# Mutating an antibody Fv against the Stress responsive A/B Barrel Domain

Target, Stress responsive A/B Barrel Domain: MIKHVVAFRMDKKLSADEKTDAMNKMKSLLEALPPKIDELEAAEVGINFNPTDAAFDVVLTTTHLSKEALGTYAGHPEHLEVLAYIRSVISERIVVDYEVS

Starting Fv, numbered sequentially along each chain: VH: DVQLQESGPSLVKPSQTLSLTCSVTGDSITFRYSSWIRKFPGNRLEYMGYVSVSSSTLYNPSLKSRISITRDTSKNQYYLDLNSVTTEDTATYYCANGKLRYWGQGTLVTVSA VL: DIVLTQSPATLSVTPGNSVSLSCRASQSVETFLHWYQQKSHESPRLLIKFTSKLESGIPSRFSGSGSGTDFTLSINSVETEDFGMYFCQQIDDYVPTFGGGTKLEIK

This is the structural model for those sequences.
Amino acid sequence: MIKHVVAFRMDKKLSADEKTDAMNKMKSLLEALPPKIDELEAAEVGINFNPTDAAFDVVLTTTHLSKEALGTYAGHPEHLEVLAYIRSVISERIVVDYEVS
Amino acid sequence: DVQLQESGPSLVKPSQTLSLTCSVTGDSITFRYSSWIRKFPGNRLEYMGYVSVSSSTLYNPSLKSRISITRDTSKNQYYLDLNSVTTEDTATYYCANGKLRYWGQGTLVTVSA
Amino acid sequence: DIVLTQSPATLSVTPGNSVSLSCRASQSVETFLHWYQQKSHESPRLLIKFTSKLESGIPSRFSGSGSGTDFTLSINSVETEDFGMYFCQQIDDYVPTFGGGTKLEIK
Repeated sequence: MIKHVVAFRMDKKLSADEKTDAMNKMKSLLEALPPKIDELEAAEVGINFNPTDAAFDVVLTTTHLSKEALGTYAGHPEHLEVLAYIRSVISERIVVDYEVS
Repeated sequence: DVQLQESGPSLVKPSQTLSLTCSVTGDSITFRYSSWIRKFPGNRLEYMGYVSVSSSTLYNPSLKSRISITRDTSKNQYYLDLNSVTTEDTATYYCANGKLRYWGQGTLVTVSA
Repeated sequence: DIVLTQSPATLSVTPGNSVSLSCRASQSVETFLHWYQQKSHESPRLLIKFTSKLESGIPSRFSGSGSGTDFTLSINSVETEDFGMYFCQQIDDYVPTFGGGTKLEIK
């Protein structure tokens, strides 16, 4: 089983209200994906409450049955639509992929 | 193999709370959505809701004020509580996970005075 | 709510013949429709995902087609083990809903 963890920083040109709205929309769109993508077993979005110098704003954790399933998810049309929106509201992302037995 | 098993009472009186347990073996519920579904007499299926990997929930709006789905990952179990039952809640109750790939055998619960 | 209407309610068939089961949605669900089989005294079994994708371990005599509002489950050369209930399920909206089922029985 594979975990795909992505942290995002919101675009600094967004107002505080725009950031809040964008983070909630990201959460809604991403968490609606699992029923629509066979290769995506689960998706969880957390919104950070504790802004420090090292802090990111949003974390996505996805679950996949295999490395191949993760690859198929990454290119899936439903995911790519959501990704287009996410790219319009973030400035930075980092990724960790790891195995869970 | 992944196996799910429902357990709980087979008879509940009206106005009481129906409480069921799903015990899971062969997989960890920590990383899965954990669902409850019921089948009424006459073969109508109803999706009741789930508890997510973050322990957040989604409930069928028809049940939202009465339903609670919780889990205990240390026991690899999750639970259904349905409050204020009536005879209309008589059904076979199934637990399911893996996006409904894996189902328990079902347990018949009768609500009767 | 998206209502799924399955027809016919009962379908009688001689083993070896082919059948088609219908599921019609009250509004478009695109391709987000699944099919389940439930035999007597068993739990539901997932057959077809996303209209036409066969679940692992399901015999190739099962197939699915359709889009939008009209969907079909086809069974080519029905076997005696295929008799039972068949349900469609939409997963396009908020809460999944199931069709009322079609009973496949021996003629």

All structures, and every gain, loss or neutral effect reported here, were computed rather than measured.

## Round 1: heavy R101Q + light F50N + light I91W

Predicted engagement of the target persisted about unchanged, and the starting design remained the incumbent. Heavy Q101 lost the arginine's salt bridges to target D38 and E41, and light N50 gave up most of the phenylalanine's packing. Light W91 still lay against target P35. New heavy-chain contacts, including hydrogen bonds to target E44, may have offset the losses.

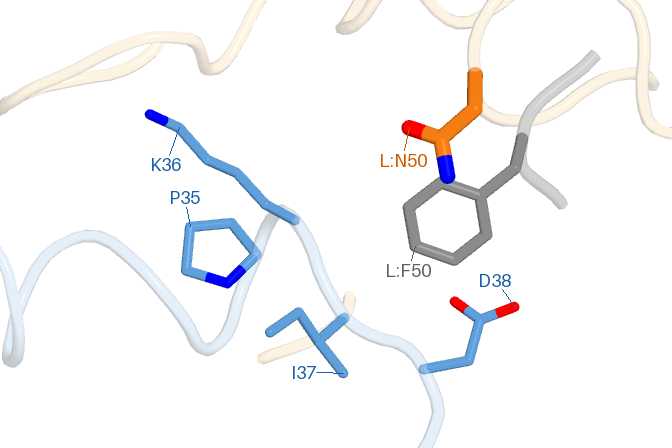
Light F50N beside target P35, K36, I37 and D38, with the old side chain gray, the new one orange and target residues blue. Dashes in these pictures mark polar contacts in a single prediction; the text follows the consensus of the predictions, so the two can differ.

## Round 2: light F50Q + light D92E

With these mutations, engagement was predicted to be impaired. Light Q50 traded aromatic packing on target P35 and D38 for hydrogen bonds to the P35 and K36 backbone, perhaps a poor exchange. Light E92 preserved the salt bridge to target K36, but heavy R101 lost its bridge to target E41.

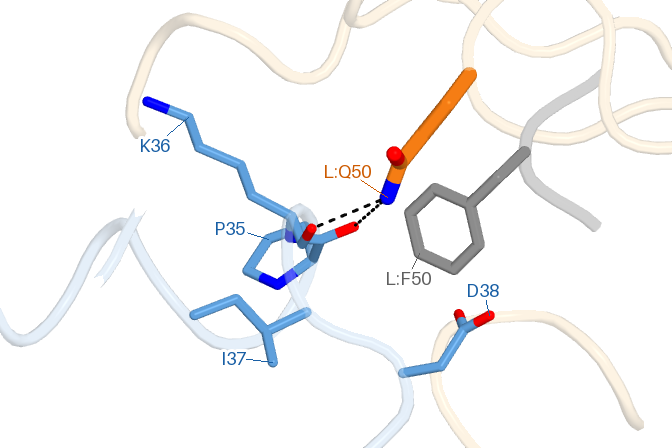
Light F50Q beside target P35, K36, I37 and D38.

## Round 3: heavy S54L + light F50S

The computed annotation was strongly affinity-reducing. Heavy S54 had rested against target E44, and light F50 had covered target P35, K36 and D38. The variant could not be placed reliably, so no new contacts were available to explain the drop.

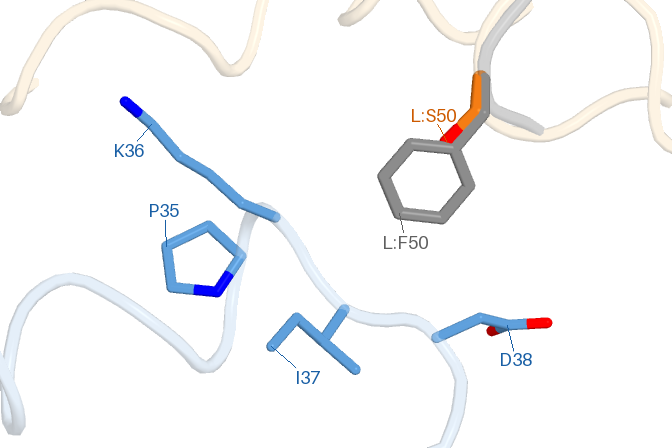
Light F50S, overlaid on the incumbent's pose, beside target P35, K36, I37 and D38.

## Round 4: heavy V53P + light I91T

According to the prediction, this pair made the binder better at holding the target, and the variant became the incumbent. Light T91 kept the packing on target P35 and added a hydrogen bond to its backbone, something isoleucine's side chain cannot do. Heavy P53 only grazed target A42 and E44, where valine had packed, but neighbouring heavy S54 gained a hydrogen bond to target E44. Proline may have steadied the loop, though neither mutation was tested alone.

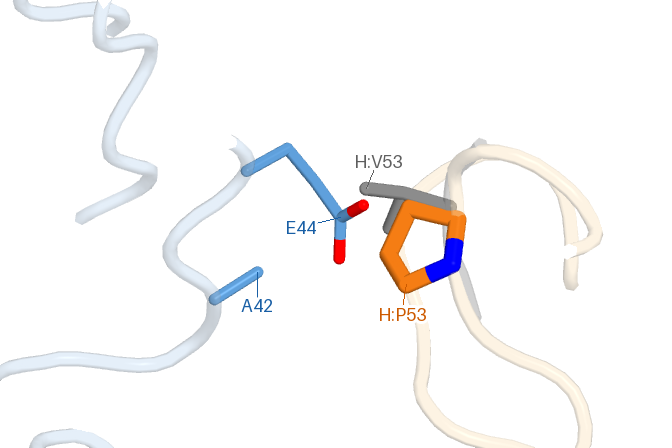
Heavy V53P beside target A42 and E44.

## Round 5: heavy S54I + heavy S56A + light D92T

These mutations sharply lowered modelled affinity. Heavy I54 lay against target E44 without serine's hydrogen bond, plausibly leaving the carboxylate short of a polar partner. Heavy A56 lost a faint contact with the same glutamate, while light T92 skimmed target K36, as the incumbent's aspartate did.

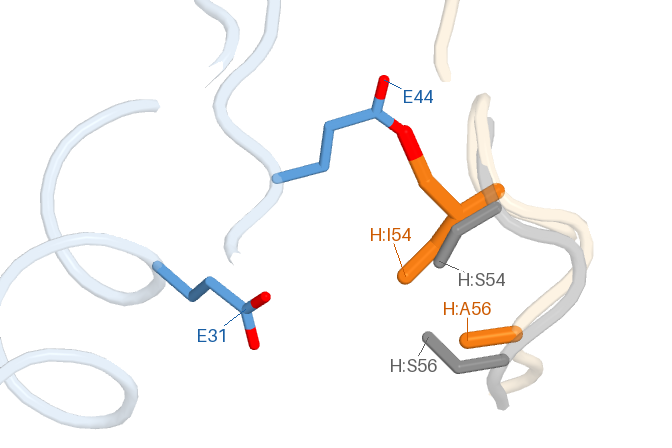
Heavy S54I + heavy S56A beside target E31 and E44.

## Round 6: heavy S52E + heavy R101E + light D92T

Predicted engagement waned steeply, and no dependable binding pose emerged. Heavy R101 had paired with target D38 and E41, and heavy S52 had sat near target E44. Glutamates there would probably be repelled by this acidic surface, although the share of light D92T was unknown.

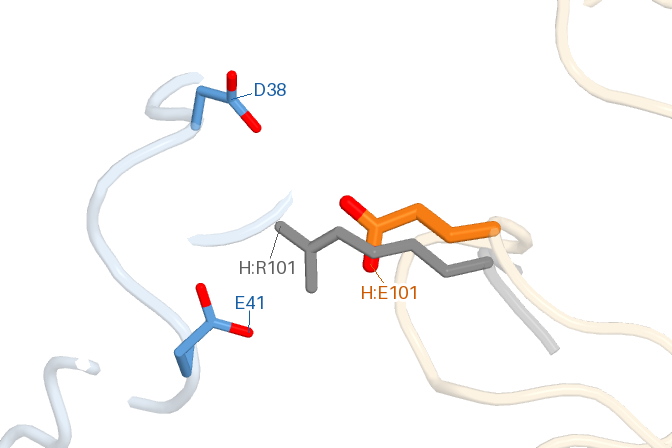
Heavy R101E beside target D38 and E41.

## Round 7: light F50V + light D92S

With this pair, engagement was expected to be severely impaired. Light F50 had spanned target P35 through D38, whereas the shorter valine made no lasting contact. Light S92 lost a marginal contact with target K36, and light K53 lost its salt bridge to target D38. No new contact appeared to compensate.

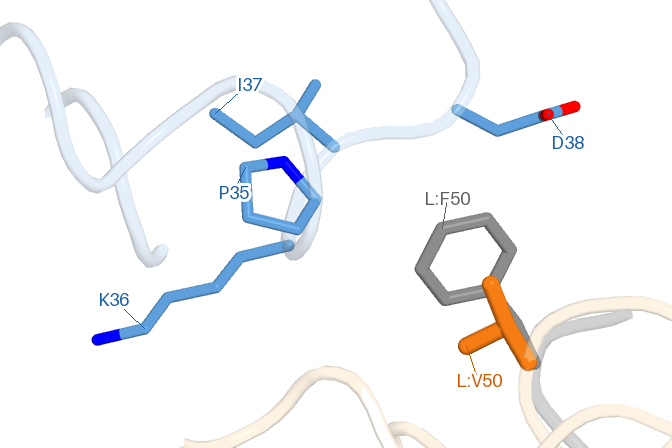
Light F50V beside target P35, K36, I37 and D38.

## Round 8: heavy F31N + light T91V + light Y94Q

The computed annotation was affinity-enhancing, and all three mutations passed into the incumbent. Heavy N31 lay against target M1, where phenylalanine had met target K3. Light V91 retained packing on target P35 without threonine's hydrogen bond, and light position 94 had no stable contact before or after.

Elsewhere, heavy K99 gained a hydrogen bond to the backbone of target D38, and light D92 recovered its salt bridge to target K36. The benefit may therefore have been indirect, and could not be assigned to one mutation.

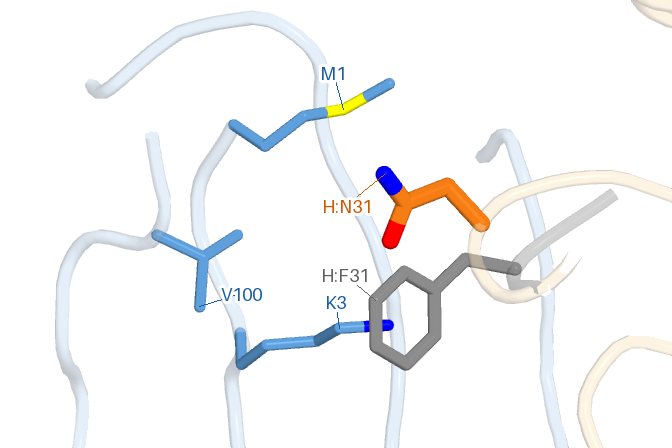
Heavy F31N beside target M1, K3 and V100.

## Round 9: heavy S34W + heavy G98V + light D92Y

According to the prediction, this set made the binder worse at holding the target. Light Y92 replaced the salt bridge to target K36 with a hydrogen bond from its own backbone. Heavy V98 reached target P35, while heavy W34 made no persistent contact. Heavy S52 and S54 lost their hydrogen bonds to target E44, and new bonds to target K3 and E31 apparently did not repay these losses.

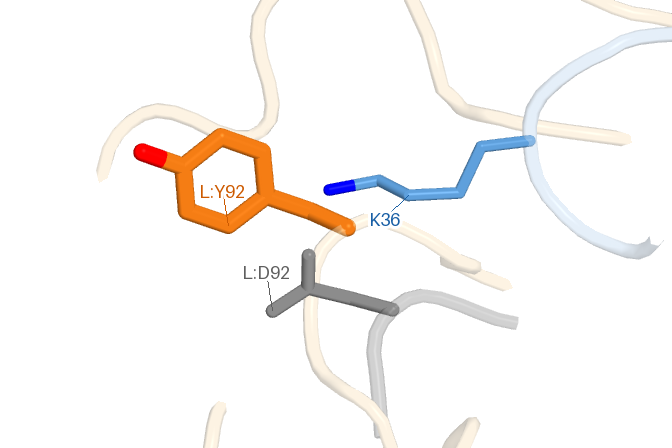
Light D92Y beside target K36.

## Round 10: heavy G98V + light D92Y

This pair greatly lowered modelled affinity. The salt bridge to target K36 vanished again, heavy R32 lost its bridge to target E41, and heavy S52 lost its bond to target E44, although new bonds formed to target K27 and E31. Only heavy S34W separated this variant from the previous one, so the tryptophan seemed to have softened the damage indirectly.

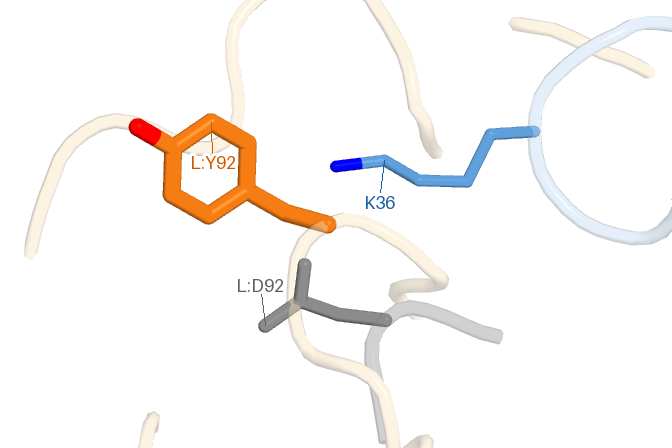
Light D92Y with target K36.

## Round 11: heavy R101T + light E55V + light P96M

Predicted engagement waned. Short, neutral heavy T101 lost the salt bridges to target D38 and E41 and a hydrogen bond to the D38 backbone. Light M96 added packing on target P35, seemingly too little to compensate. Light position 55 had no stable target contact in either form.

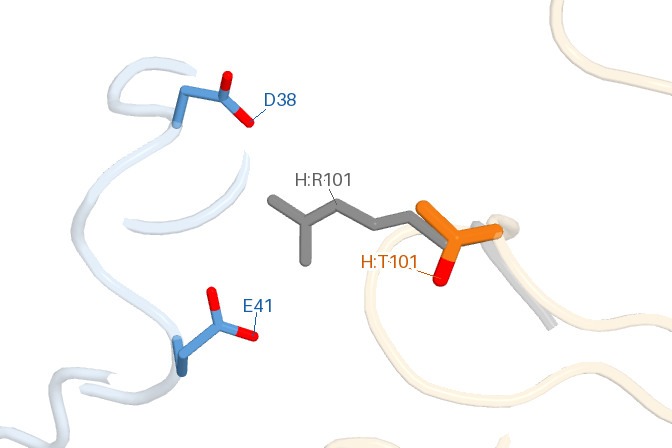
Heavy R101T beside target D38 and E41.

## Round 12: heavy T30D + light V91I

With these mutations, engagement was expected to be impaired. Heavy D30 lost a slight contact with target K3 and formed no salt bridge, while light I91 met target P35 as valine had. Heavy S52 lost its bond to target E44 and heavy K99 its packing on target P34, though heavy N31 gained a bond to target K3. Contacts at the mutated sites explained little.

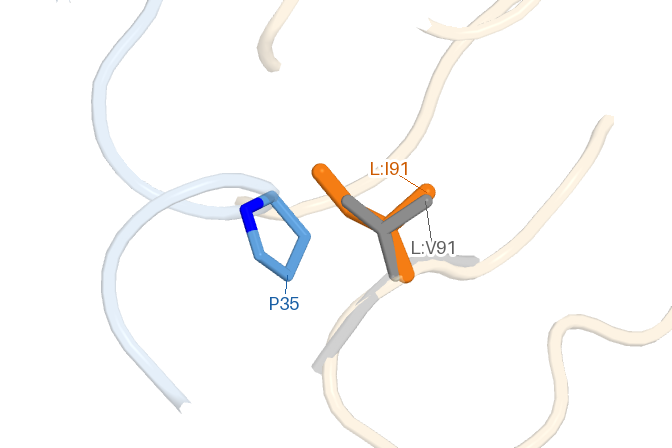
Light V91I beside target P35.

## Round 13: heavy S54A + heavy K99W + light F32W

The computed annotation was strongly affinity-reducing. Heavy K99 had hydrogen-bonded to the backbone of target P34, I37, D38 and L40, where a helix runs into a loop. Lysine's ammonium group suits such clustered carbonyls, whereas tryptophan merely lay against target P34 and P35, a likely source of the drop. Heavy A54 also lost its hydrogen bonding to target E44, while light W32 kept the packing on target K36 and E78.

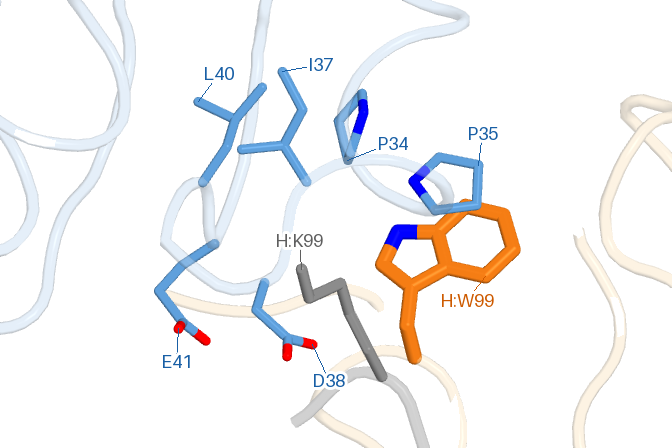
Heavy K99W beside target P34, P35, I37, D38, L40 and E41.

## Round 14: heavy T30Q + heavy Y33G + light F50M

According to the prediction, these mutations made the binder far worse at holding the target. Heavy G33 lost tyrosine's packing on target P34 and A42 and its hydrogen bond to the A43 backbone. Light M50 retained only target K36, and heavy Q30 stayed peripheral. Removing both rings probably cost substantial buried surface.

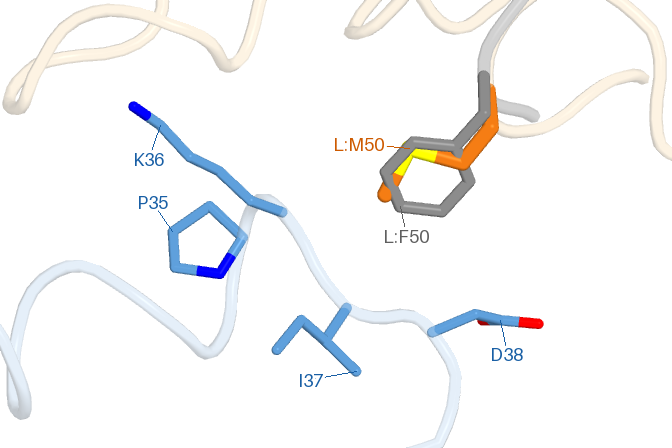
Light F50M beside target P35, K36, I37 and D38.

## Round 15: heavy S56G + light K49R + light K53I

This combination lowered modelled affinity. Light R49 preserved the packing and salt bridge at target D38, but uncharged light I53 lost the bridges to target D38 and E39, the likeliest cost. Heavy G56 no longer brushed target E44, and heavy S54 lost its packing there.

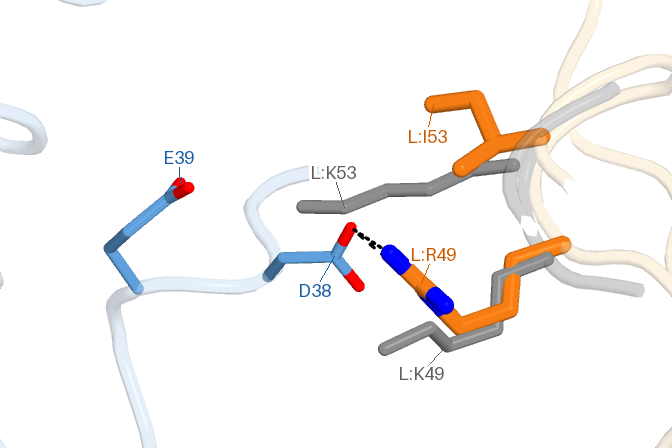
Light K49R + light K53I beside target D38 and E39.

## Final design: heavy F31N + heavy V53P + light I91V + light Y94Q

The round 8 incumbent was best overall, with a confidently modelled interface and far better predicted binding than the start.

Final sequence: VH: DVQLQESGPSLVKPSQTLSLTCSVTGDSITNRYSSWIRKFPGNRLEYMGYVSPSSSTLYNPSLKSRISITRDTSKNQYYLDLNSVTTEDTATYYCANGKLRYWGQGTLVTVSA VL: DIVLTQSPATLSVTPGNSVSLSCRASQSVETFLHWYQQKSHESPRLLIKFTSKLESGIPSRFSGSGSGTDFTLSINSVETEDFGMYFCQQVDDQVPTFGGGTKLEIK

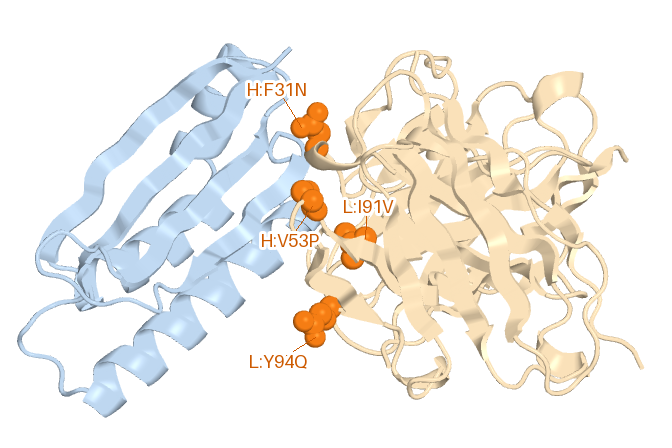
The final complex, with the target pale blue, the binder pale orange and side chains that differ from the start as orange spheres.

The predictions favored positive charge facing target D38, E39 and E41, supplied by heavy R32 and R101 and light K49 and K53. They also favored lysine at heavy 99 for the target's backbone carbonyls, small hydroxyl side chains at heavy 52 and 54 for target E44, and aspartate at light 92 for target K36. Aromatic heavy Y33 and light F32 and F50 provided packing, alongside compact light V91 on target P35. Proline at heavy 53 and asparagine at heavy 31 accompanied the gains.

The predictions disfavored acids facing the acidic patch, nonpolar residues at heavy 54 or light 53, tryptophan at heavy 99, and removal of the heavy Y33 ring. Replacing light F50 or heavy R101 broke even only in a variant that also carried light I91W and gained contacts elsewhere. Because mutations always came in groups, these preferences for single positions remained inferences.